The starting design is a 68-residue minibinder of four strands and a helix, modelled against a bacterial sarcosine/dimethylglycine N-methyltransferase.

Target sequence: MTKADAVAKQAQDYYDSGSADGFYYRIWGGEDLHIGIYNTPDEPIYDASVRTVSRICDKIKNWPAGTKVLDLGAGYGGSARYMAKHHGFDVDCLNISLVQNERNRQMNQEQGLADKIRVFDGSFEELPFENKSYDVLWSQDSILHSGNRRKVMEEADRVLKSGGDFVFTDPMQTDNCPEGVLEPVLARIHLDSLGSVGFYRQVAEELGWEFVEFDEQTHQLVNHYSRVLQELEAHYDQLQPECSQEYLDRMKVGLNHWINAGKSGYMAWGILKFHKP

Starting design: MSDLDHLIILEFEIPLIIDILLYDSEDDTYYYYDPESRRFIEISKEEFEKQIKAAILLQKILRGEYDR

Modelled complex:
Amino acid sequence: MTKADAVAKQAQDYYDSGSADGFYYRIWGGEDLHIGIYNTPDEPIYDASVRTVSRICDKIKNWPAGTKVLDLGAGYGGSARYMAKHHGFDVDCLNISLVQNERNRQMNQEQGLADKIRVFDGSFEELPFENKSYDVLWSQDSILHSGNRRKVMEEADRVLKSGGDFVFTDPMQTDNCPEGVLEPVLARIHLDSLGSVGFYRQVAEELGWEFVEFDEQTHQLVNHYSRVLQELEAHYDQLQPECSQEYLDRMKVGLNHWINAGKSGYMAWGILKFHKP
Amino acid sequence: MSDLDHLIILEFEIPLIIDILLYDSEDDTYYYYDPESRRFIEISKEEFEKQIKAAILLQKILRGEYDR
């Protein structure tokens, strides 16, 4: 590890801790682009991304307006805004990135949703909420980033009310995935492993939860990243005069790693639903 | 507590493809993170600015907001 790599890692840890002294990571224009569920291979990426959110909502459509939802790893809050607008849910967003959280708060205010959506800085391994505070827990493609996925599930159990539901998506490996097979995608997300359906079901059983469903959508990983690659390639020449070829070529490599992983037979992705009696 | 004051870190994400750009104000040096080698690669200021622009424009394209 070079000095530059060590410094960059320390800076990321310091930045994410919220202790920054005047140099802030800043991304504007971000809105969540979730892994999509595609009806056709050429539809707009945003439409497929929203369909994922809509499909997760279908798993909890029995819950009425005013249901209290905790969104774990909320990013820019796009799912929370969808839930508030279309289902009347009250949503608390928990997310570790201060930059994303400030952008989330800004968008909620701009869209008149600040009274239905609250944003909290923090880690989902140690939730700053009281026991049995939420009717429903929600997470999209976030739990994989935890250094301790079991702890995330244990904290989810603590804050979830009896009779509540936990719905989430997570890029996972199959239960029989050989070591090393997924290294190309793991390297790009800085992980040593992924969760699995078997892992989440085992932890849920230990917590006394009921496994309700795994709505498997693994093939959508290929659809999603192929569609992103198609857009990049369609715009490649237009971007060259103003942009970095190195950046675009690096993105192509990453997209192909995800496409290959999705075709490997060793990925799993979709919507998991658990019920806490 | 100001050991890291000189670092500016920019992060861009297309779901589960994370790009990191870094500026070190002490040395006036610019970097991107290369996941394949797992190292920060030093680049010119001009290249750094072009990578930021590429990241922003690609995100706009993916949301359907880029004209072309």
């Amino acid at each position: 590890m070079t000095k530059a790599d060590a410094v960059a890692k320390q800076a990321q840890d310091y930045y994410d801790s919220g202790s920054a002294d005047g140099f802030y990571y800043r991304i504007w224009g971000g809105e969540d682009l979730h892994i999509g569920i595609y009806n056709t291979p050429d539809e707009p990426i945003y439409d497929a991304s929203v369909r994922t959110v809509s499909r997760i909502c279908d798993k909890i459509k029995n819950w009425p307006a005013g249901t209290k939802v905790l969104d774990l790893g909320a990013g820019y809050g796009g799912s929370a805004r969808y839930m508030a607008k279309h289902h009347g849910f009250d949503v608390d967003c928990l997310n570790i990135s201060l930059v994303q959280n400030e952008r989330n708060r800004q968008m909620n205010q701009e869209q008149g949703l600040a009274d239905k959506i609250r944003v909290f800085d923090g880690s989902f391994e140690e939730l700053p909420f009281e026991n049995k505070s939420y009717d429903v827990l929600w997470s999209q493609d976030s739990i994989l980033h935890s250094g301790n996925r079991r702890k995330v599930m244990e904290e989810a159990d603590r804050v979830l009310k009896s009779g509540g539901d936990f719905v989430f998506t997570d890029p996972m490996q199959t239960d029989n995935c050989p070591e090393g097979v997924l290294e190309p995608v793991l390297a790009r997300i800085h992980l040593d492993s992924l969760g699995s359906v078997g892992f989440y079901r085992q932890v849920a059983e230990e917590l006394g939860w009921e496994f309700v469903e795994f709505d498997e959508q693994t093939h959508q990983l290929v659809n999603h990243y192929s569609r992103v690659l198609q857009e990049l390639e369609a715009h490649y020449d237009q971007l060259q005069p103003e942009c970095s070829q190195e950046y675009l070529d690096r993105m192509k490599v990453g997209l192909n790693h995800w496409i290959n992983a999705g075709k490997s037979g060793y990925m799993a992705w979709g919507i998991l639903k658990f019920h806490k009696p | 507590m100001s050991d890291l004051d000189h670092l500016i870190i920019l992060e861009f994400e297309i779901p589960l493809i994370i790009d990191i750009l870094l500026y070190d104000s002490e040395d006036d040096t610019y970097y991107y993170y290369d996941p394949e080698s797992r190292r920060f690669i030093e680049i010119s200021k001009e290249e750094f600015e072009k990578q930021i622009k590429a990241a922003i424009l690609l995100q706009k394209i993916l949301r359907g907001e880029y004209d072309r």

The binder's first strand lies beside target Y25 and I27, and the following loop places L16 among target L144, P171, I189 and W258. Binder E36 and R38 form salt bridges with target R188 and E183, while the binder's helix rests against the target from V228 to M251. All structures and binding outcomes here are computed, and none has been measured. The starting design is the first lead.

## Mutant 1

F40L+E47W+L57A is predicted to diminish binding greatly. In the current lead, F40 touches target A8, E47 hydrogen-bonds to target S244, and L57 meets target L239. The edits shrink two hydrophobic side chains and replace an acid with a bulky ring. The mutant cannot be placed reliably, so its contacts offer no explanation.

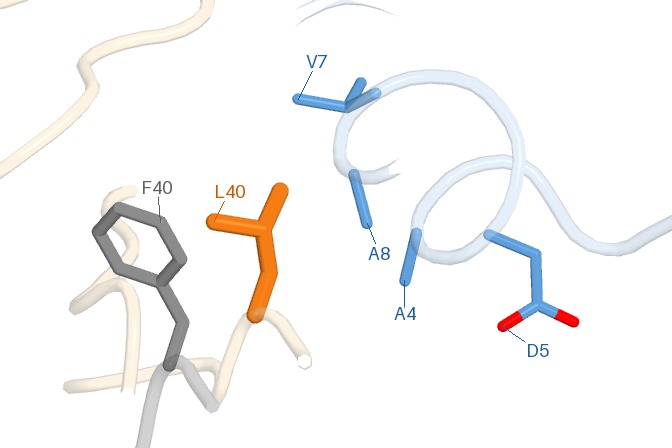
F40L near target A4, V7 and A8, with the old side chain gray, the new one orange and target residues blue. These views use one predicted model apiece and draw its polar contacts as dashes; a bond that most other predictions lack is treated as absent in the text.

## Mutant 2

With L10N+E36K+I61L, predicted affinity falls steeply. N10 loses leucine's contact with target Y25, and L61 shifts from target L239 toward E231 while keeping H235. K36 gives up the salt bridge to target R188 and the hydrogen bond to H257, plausibly because lysine is ill suited to an arginine neighbour.

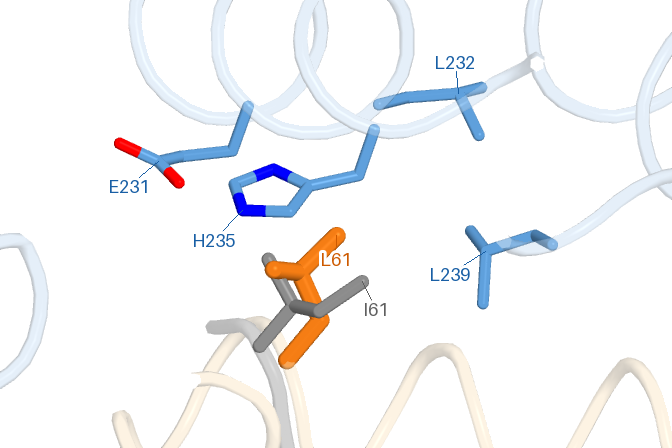
I61L beside target E231, L232, H235 and L239.

## Mutant 3

I14V+L16G+Y31F is a better predicted binder and becomes the current lead. V14 only grazes target M251, and G16 sheds leucine's hydrophobic contacts while keeping the backbone hydrogen bond to target W258. F31 adds target V7 to its contact with A4. Elsewhere, I9 gains backbone pairing with target F23, and E11 engages target Y24. A smaller, more flexible loop may let the first strand settle, though no edit is tested alone.

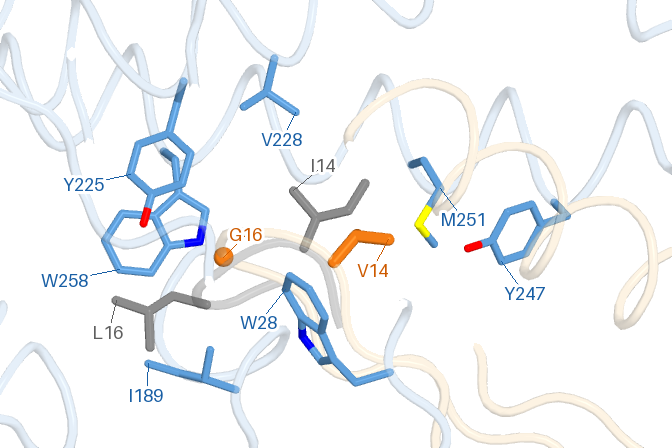
L16G and I14V near target I189, Y247, M251 and W258.

## Mutant 4

Predicted affinity is much lower for L4F+E11D+E36V. F4 exchanges target Q10 for D13. The shorter D11 keeps the salt bridge to target R26 but loses Y24 and the backbone pairing with I27. V36 can form neither the salt bridge to target R188 nor the hydrogen bond to H257, a possible cost shared with E36K.

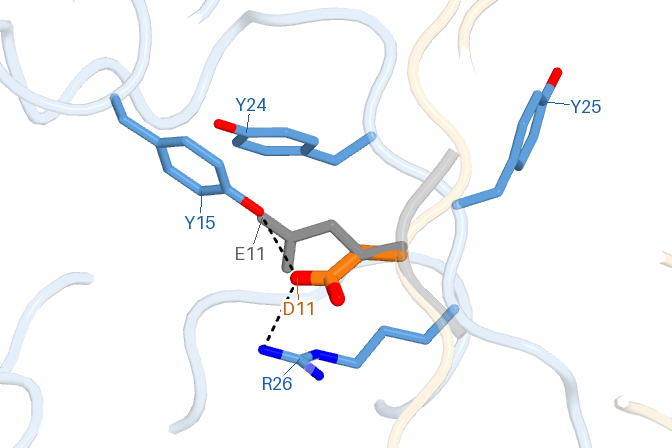
E11D beside target Y15, Y24, Y25 and R26.

## Mutant 5

T29S+R38K+R39K leaves predicted affinity essentially unchanged, and the current lead stays. Binder positions 29 and 39 make no lasting contact before or after. K38 preserves the salt bridge to target E183, suggesting that either positive side chain serves.

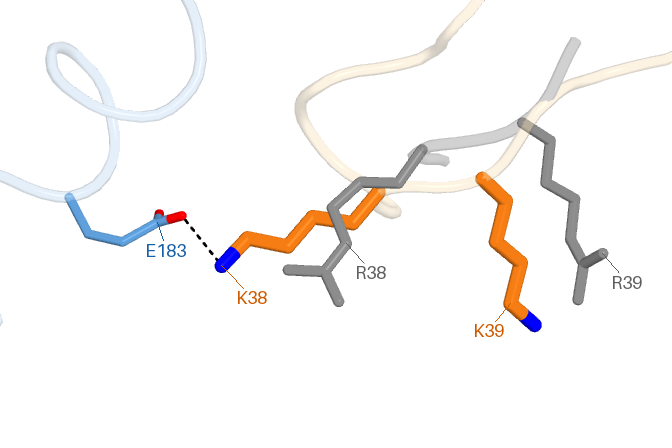
R38K and R39K, with target E183.

## Mutant 6

F31M+F40W+A54T is about level with the current lead by the score and is not retained. M31 loses target V7, and W40 keeps target A8 but loses A11. T54 adds a contact with target L248 and a hydrogen bond to the S244 backbone. These gains and losses may offset one another.

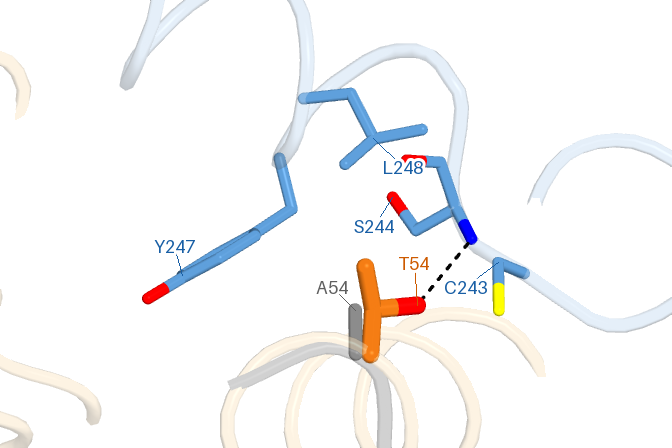
A54T among target C243, S244, Y247 and L248.

## Mutant 7

G16E+L57F+L58P is a far poorer predicted binder, with no dependable placement. In the current lead, G16 bonds to target W258, L57 touches target L239 and C243, and L58 meets target L232, Y247 and M251. Proline may disrupt the binder's helix, and glutamate brings charge to a largely hydrophobic site, but neither explanation can be checked against new contacts.

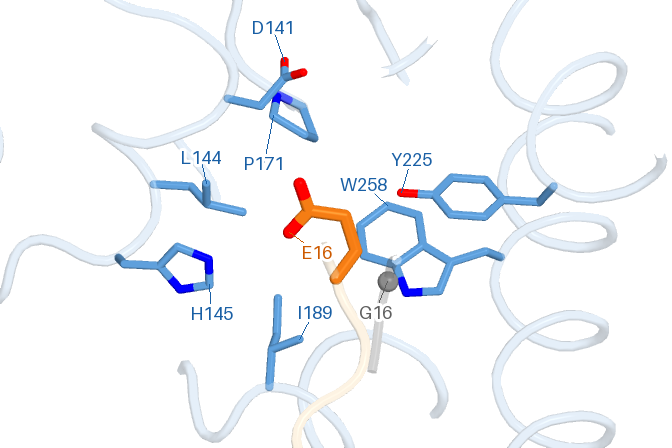
G16E near target L144, P171, I189 and W258.

## Mutant 8

F12W+R38K+L58Y is markedly inferior by the score. W12 leaves target I27 for W28 and Y247, and neighbouring E11 loses its hold on target Y24. Y58 keeps leucine's partners and adds a hydrogen bond to the target V228 backbone. K38 retains its salt bridge and was tolerated earlier, so suspicion falls on the two enlarged side chains.

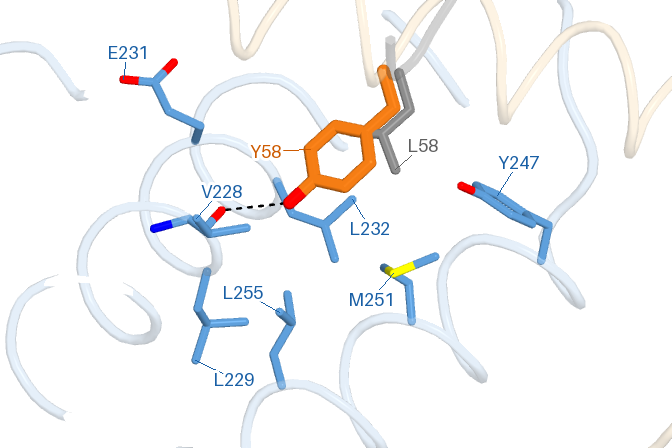
L58Y among target V228, L232, Y247 and M251.

## Mutant 9

L4Y+I9F+A54G is predicted to boost binding and becomes the current lead. Y4 keeps target Q10 and Y14. F9 preserves the backbone pairing and adds target Y15 to its contacts with Y14 and Y24, an aromatic cluster that should suit a phenyl ring. G54 has little contact left with target C243 and Y247, while nearby K50 gains a backbone hydrogen bond to target S244. Either the new ring or the reseated helix could contribute.

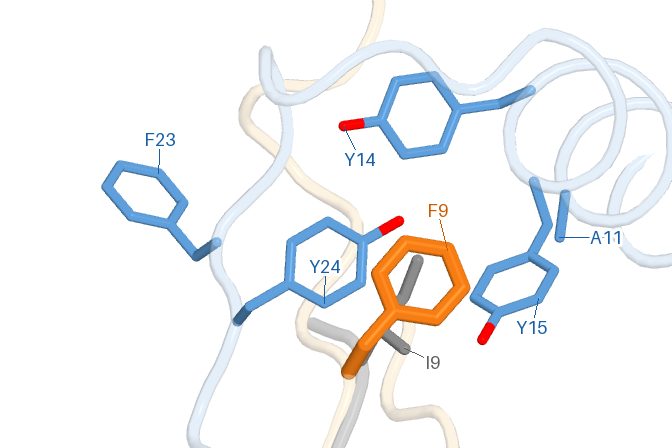
I9F beside target Y14, Y15, F23 and Y24.

## Mutant 10

Predicted affinity drops sharply with D5Y+K50Y+I61L. Position 5 remains peripheral. Y50 trades the backbone bond with target S244 for a hydrogen bond to the P241 backbone, and L61 again loses target L239. The first strand also loosens, with L10 leaving target Y25, so the cost may be spread across the interface.

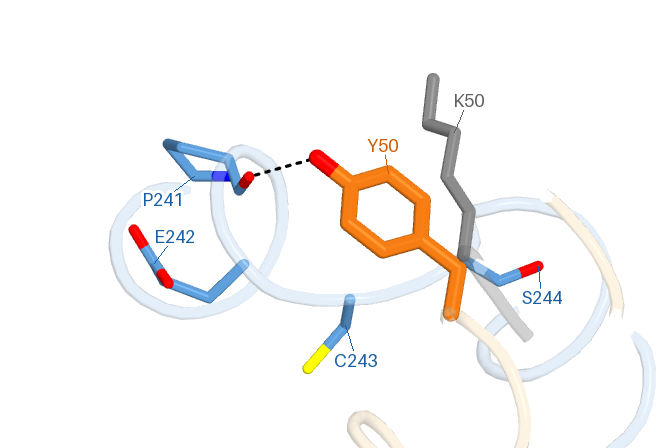
K50Y beside target P241, E242, C243 and S244.

## Mutant 11

Y4L+E11K+P15G makes no appreciable difference to predicted affinity, and the current lead is kept. L4 has the same partners as tyrosine, while G15 loses target L33 and only skims V228. K11 touches target Y25 but abandons the salt bridge to R26, the hydrogen bond to Y15 and the backbone pairing. The contacts do not explain why so much loss is tolerated.

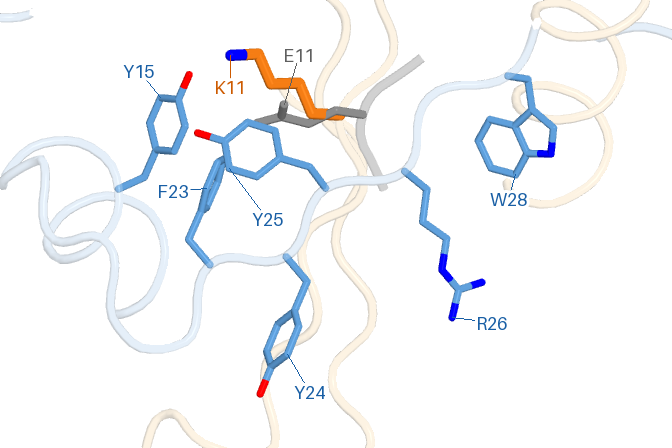
E11K near target Y15, Y24, Y25 and R26.

## Mutant 12

D24S+L58F+Q59S is a poorer predicted binder. S24 still touches target V7, but F58 exchanges target Y247 for V228, and the short S59 loses the hydrogen bond to the target I27 backbone. As with L58Y, a ring may fit less well than leucine, although the lost bond could equally matter.

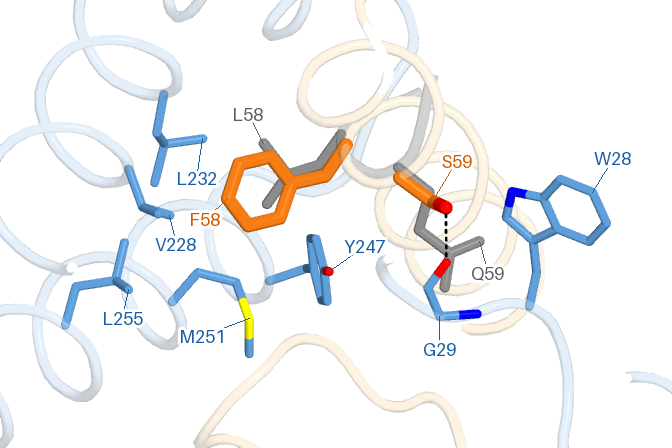
L58F and Q59S near target G29, V228, L232, Y247 and M251.

## Mutant 13

For F31V+Q51R+A55V, predicted affinity is far lower. V31 no longer reaches target V7, and V55 only brushes target Y247. R51 gains a salt bridge to target E246 but puts positive charge beside R250, to which glutamine had hydrogen-bonded. The binder shifts and F9 loses its backbone pairing, perhaps through repulsion or crowding along the helix.

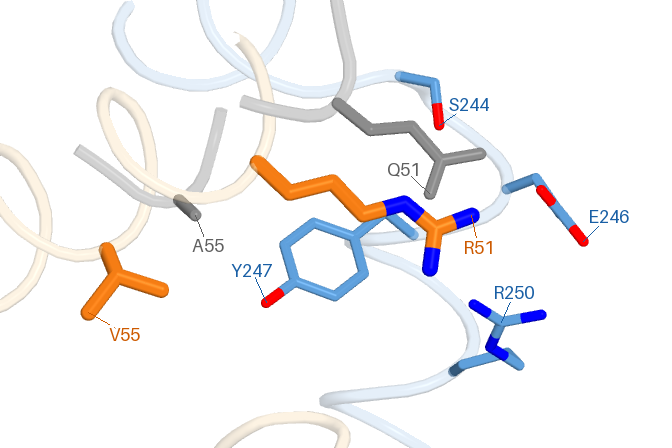
Q51R and A55V beside target S244, E246, Y247 and R250.

## Mutant 14

L10E+I18T+Y66H is predicted to diminish binding substantially. E10 scarcely meets target Y25, T18 loses the backbone bonds to target R188 and H190, and H66 retreats from target H235 and Q238. Binder E36 also loses its salt bridge. Like L10N, this result is consistent with target Y25 preferring a hydrophobic neighbour.

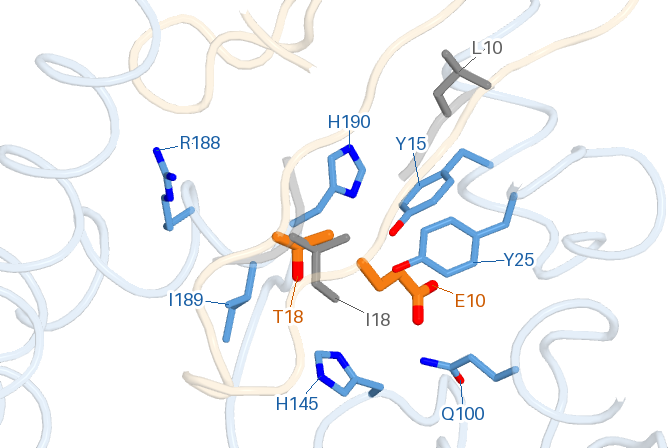
I18T and L10E near target Y25, R188, I189 and H190.

## Mutant 15

D5M+L7P+R38P is inferior by the score. M5 stays at the margin. P7 moves from target A11 to Y14 and loses the backbone pairing with F23, perhaps because proline has no amide hydrogen to donate. P38 forfeits the salt bridge to target E183 that lysine had preserved.

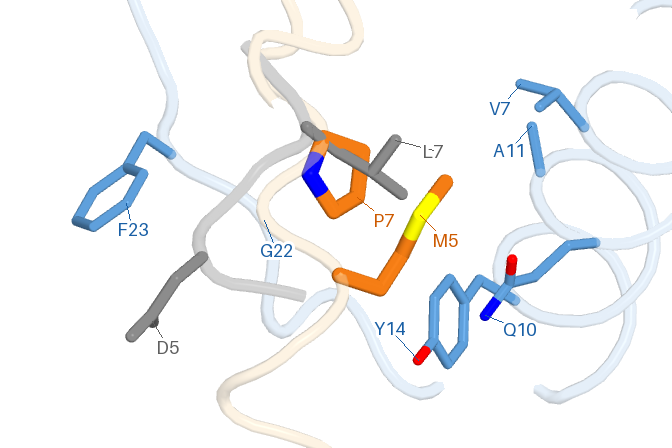
L7P and D5M near target Q10, A11, Y14 and F23.

## Mutant 16

Predicted affinity falls a long way with F12W+I17F+G54K, and the model finds no reliable binding position. In the current lead, F12 meets target I27, I17 sits among target R188, M251, G254 and L255, and G54 lies near target C243 and Y247. Every edit adds bulk, so crowding is a plausible but unconfirmed cause.

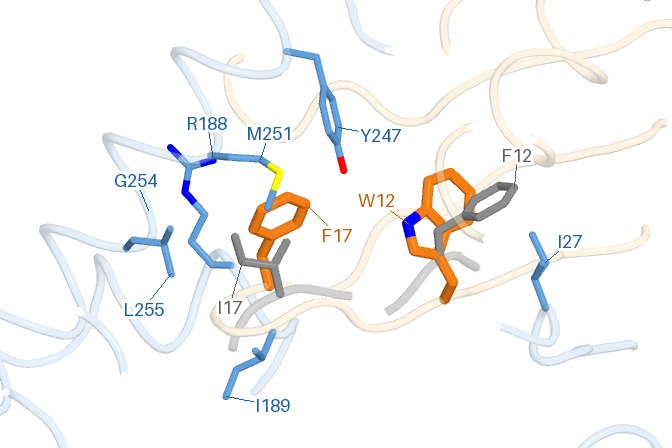
I17F and F12W near target I27, M251, G254 and L255.

## Mutant 17

F31Y+E47D+R63L is a much poorer predicted binder. Y31 loses target V7, and the shorter D47 loses the hydrogen bond to target S244, as does the K50 backbone. L63 touches target L33 but cannot reproduce arginine's hydrogen bond to the G29 backbone. Loss of these polar anchors may loosen the helix.

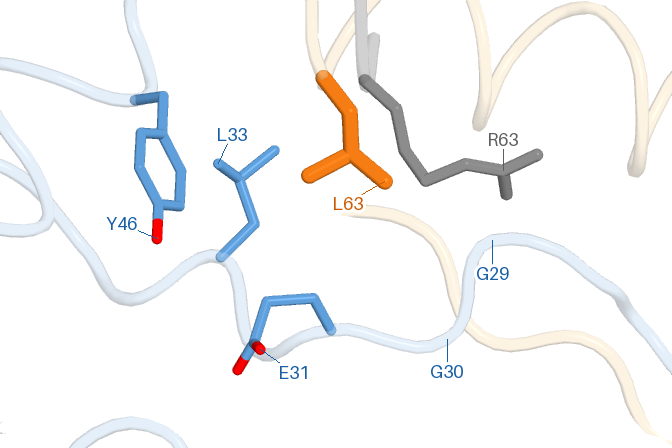
R63L near target G29, G30 and L33.

## What the predictions favor

The best design is mutant 9, which carries L4Y+I9F+I14V+L16G+Y31F+A54G. It has a confidently modelled interface and far higher predicted affinity than the starting design.

Final design: MSDYDHLIFLEFEVPGIIDILLYDSEDDTYFYYDPESRRFIEISKEEFEKQIKGAILLQKILRGEYDR

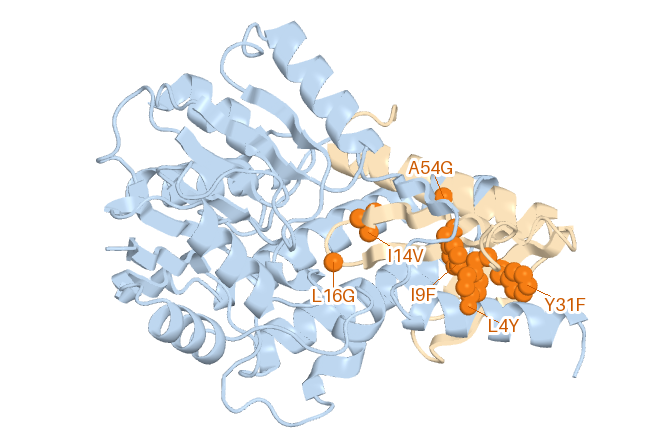
The final complex, with the target pale blue, the binder pale orange and side chains that differ from the start as orange spheres.

Because edits came in groups, preferences at single positions remain inferences. The predictions favor a first strand whose backbone pairs with target F23, Y25 and I27, with an aromatic binder residue 9 among the target's tyrosines, a hydrophobic residue 10 and phenylalanine at 12. Glycine at 16 suffices to bond with target W258, and isoleucines at 17 and 18 hold the second strand beside target R188 and H190. Along the binder's helix, small residues suit 54 and 55, while L57, L58 and I61 cover the hydrophobic surface of target L232, L239 and M251.

Around this core, the predictions favor an acid at binder position 36 for target R188, a base at 38 for target E183, and hydrogen bonds from binder E47, Q51, Q59 and R63. Binder positions 4, 11, 15, 29 and 39 appear to tolerate some change. They disfavor proline in the contacting strands or helix, tryptophan at 12, rings at 58, leucine at 61 and a positive charge beside target R250.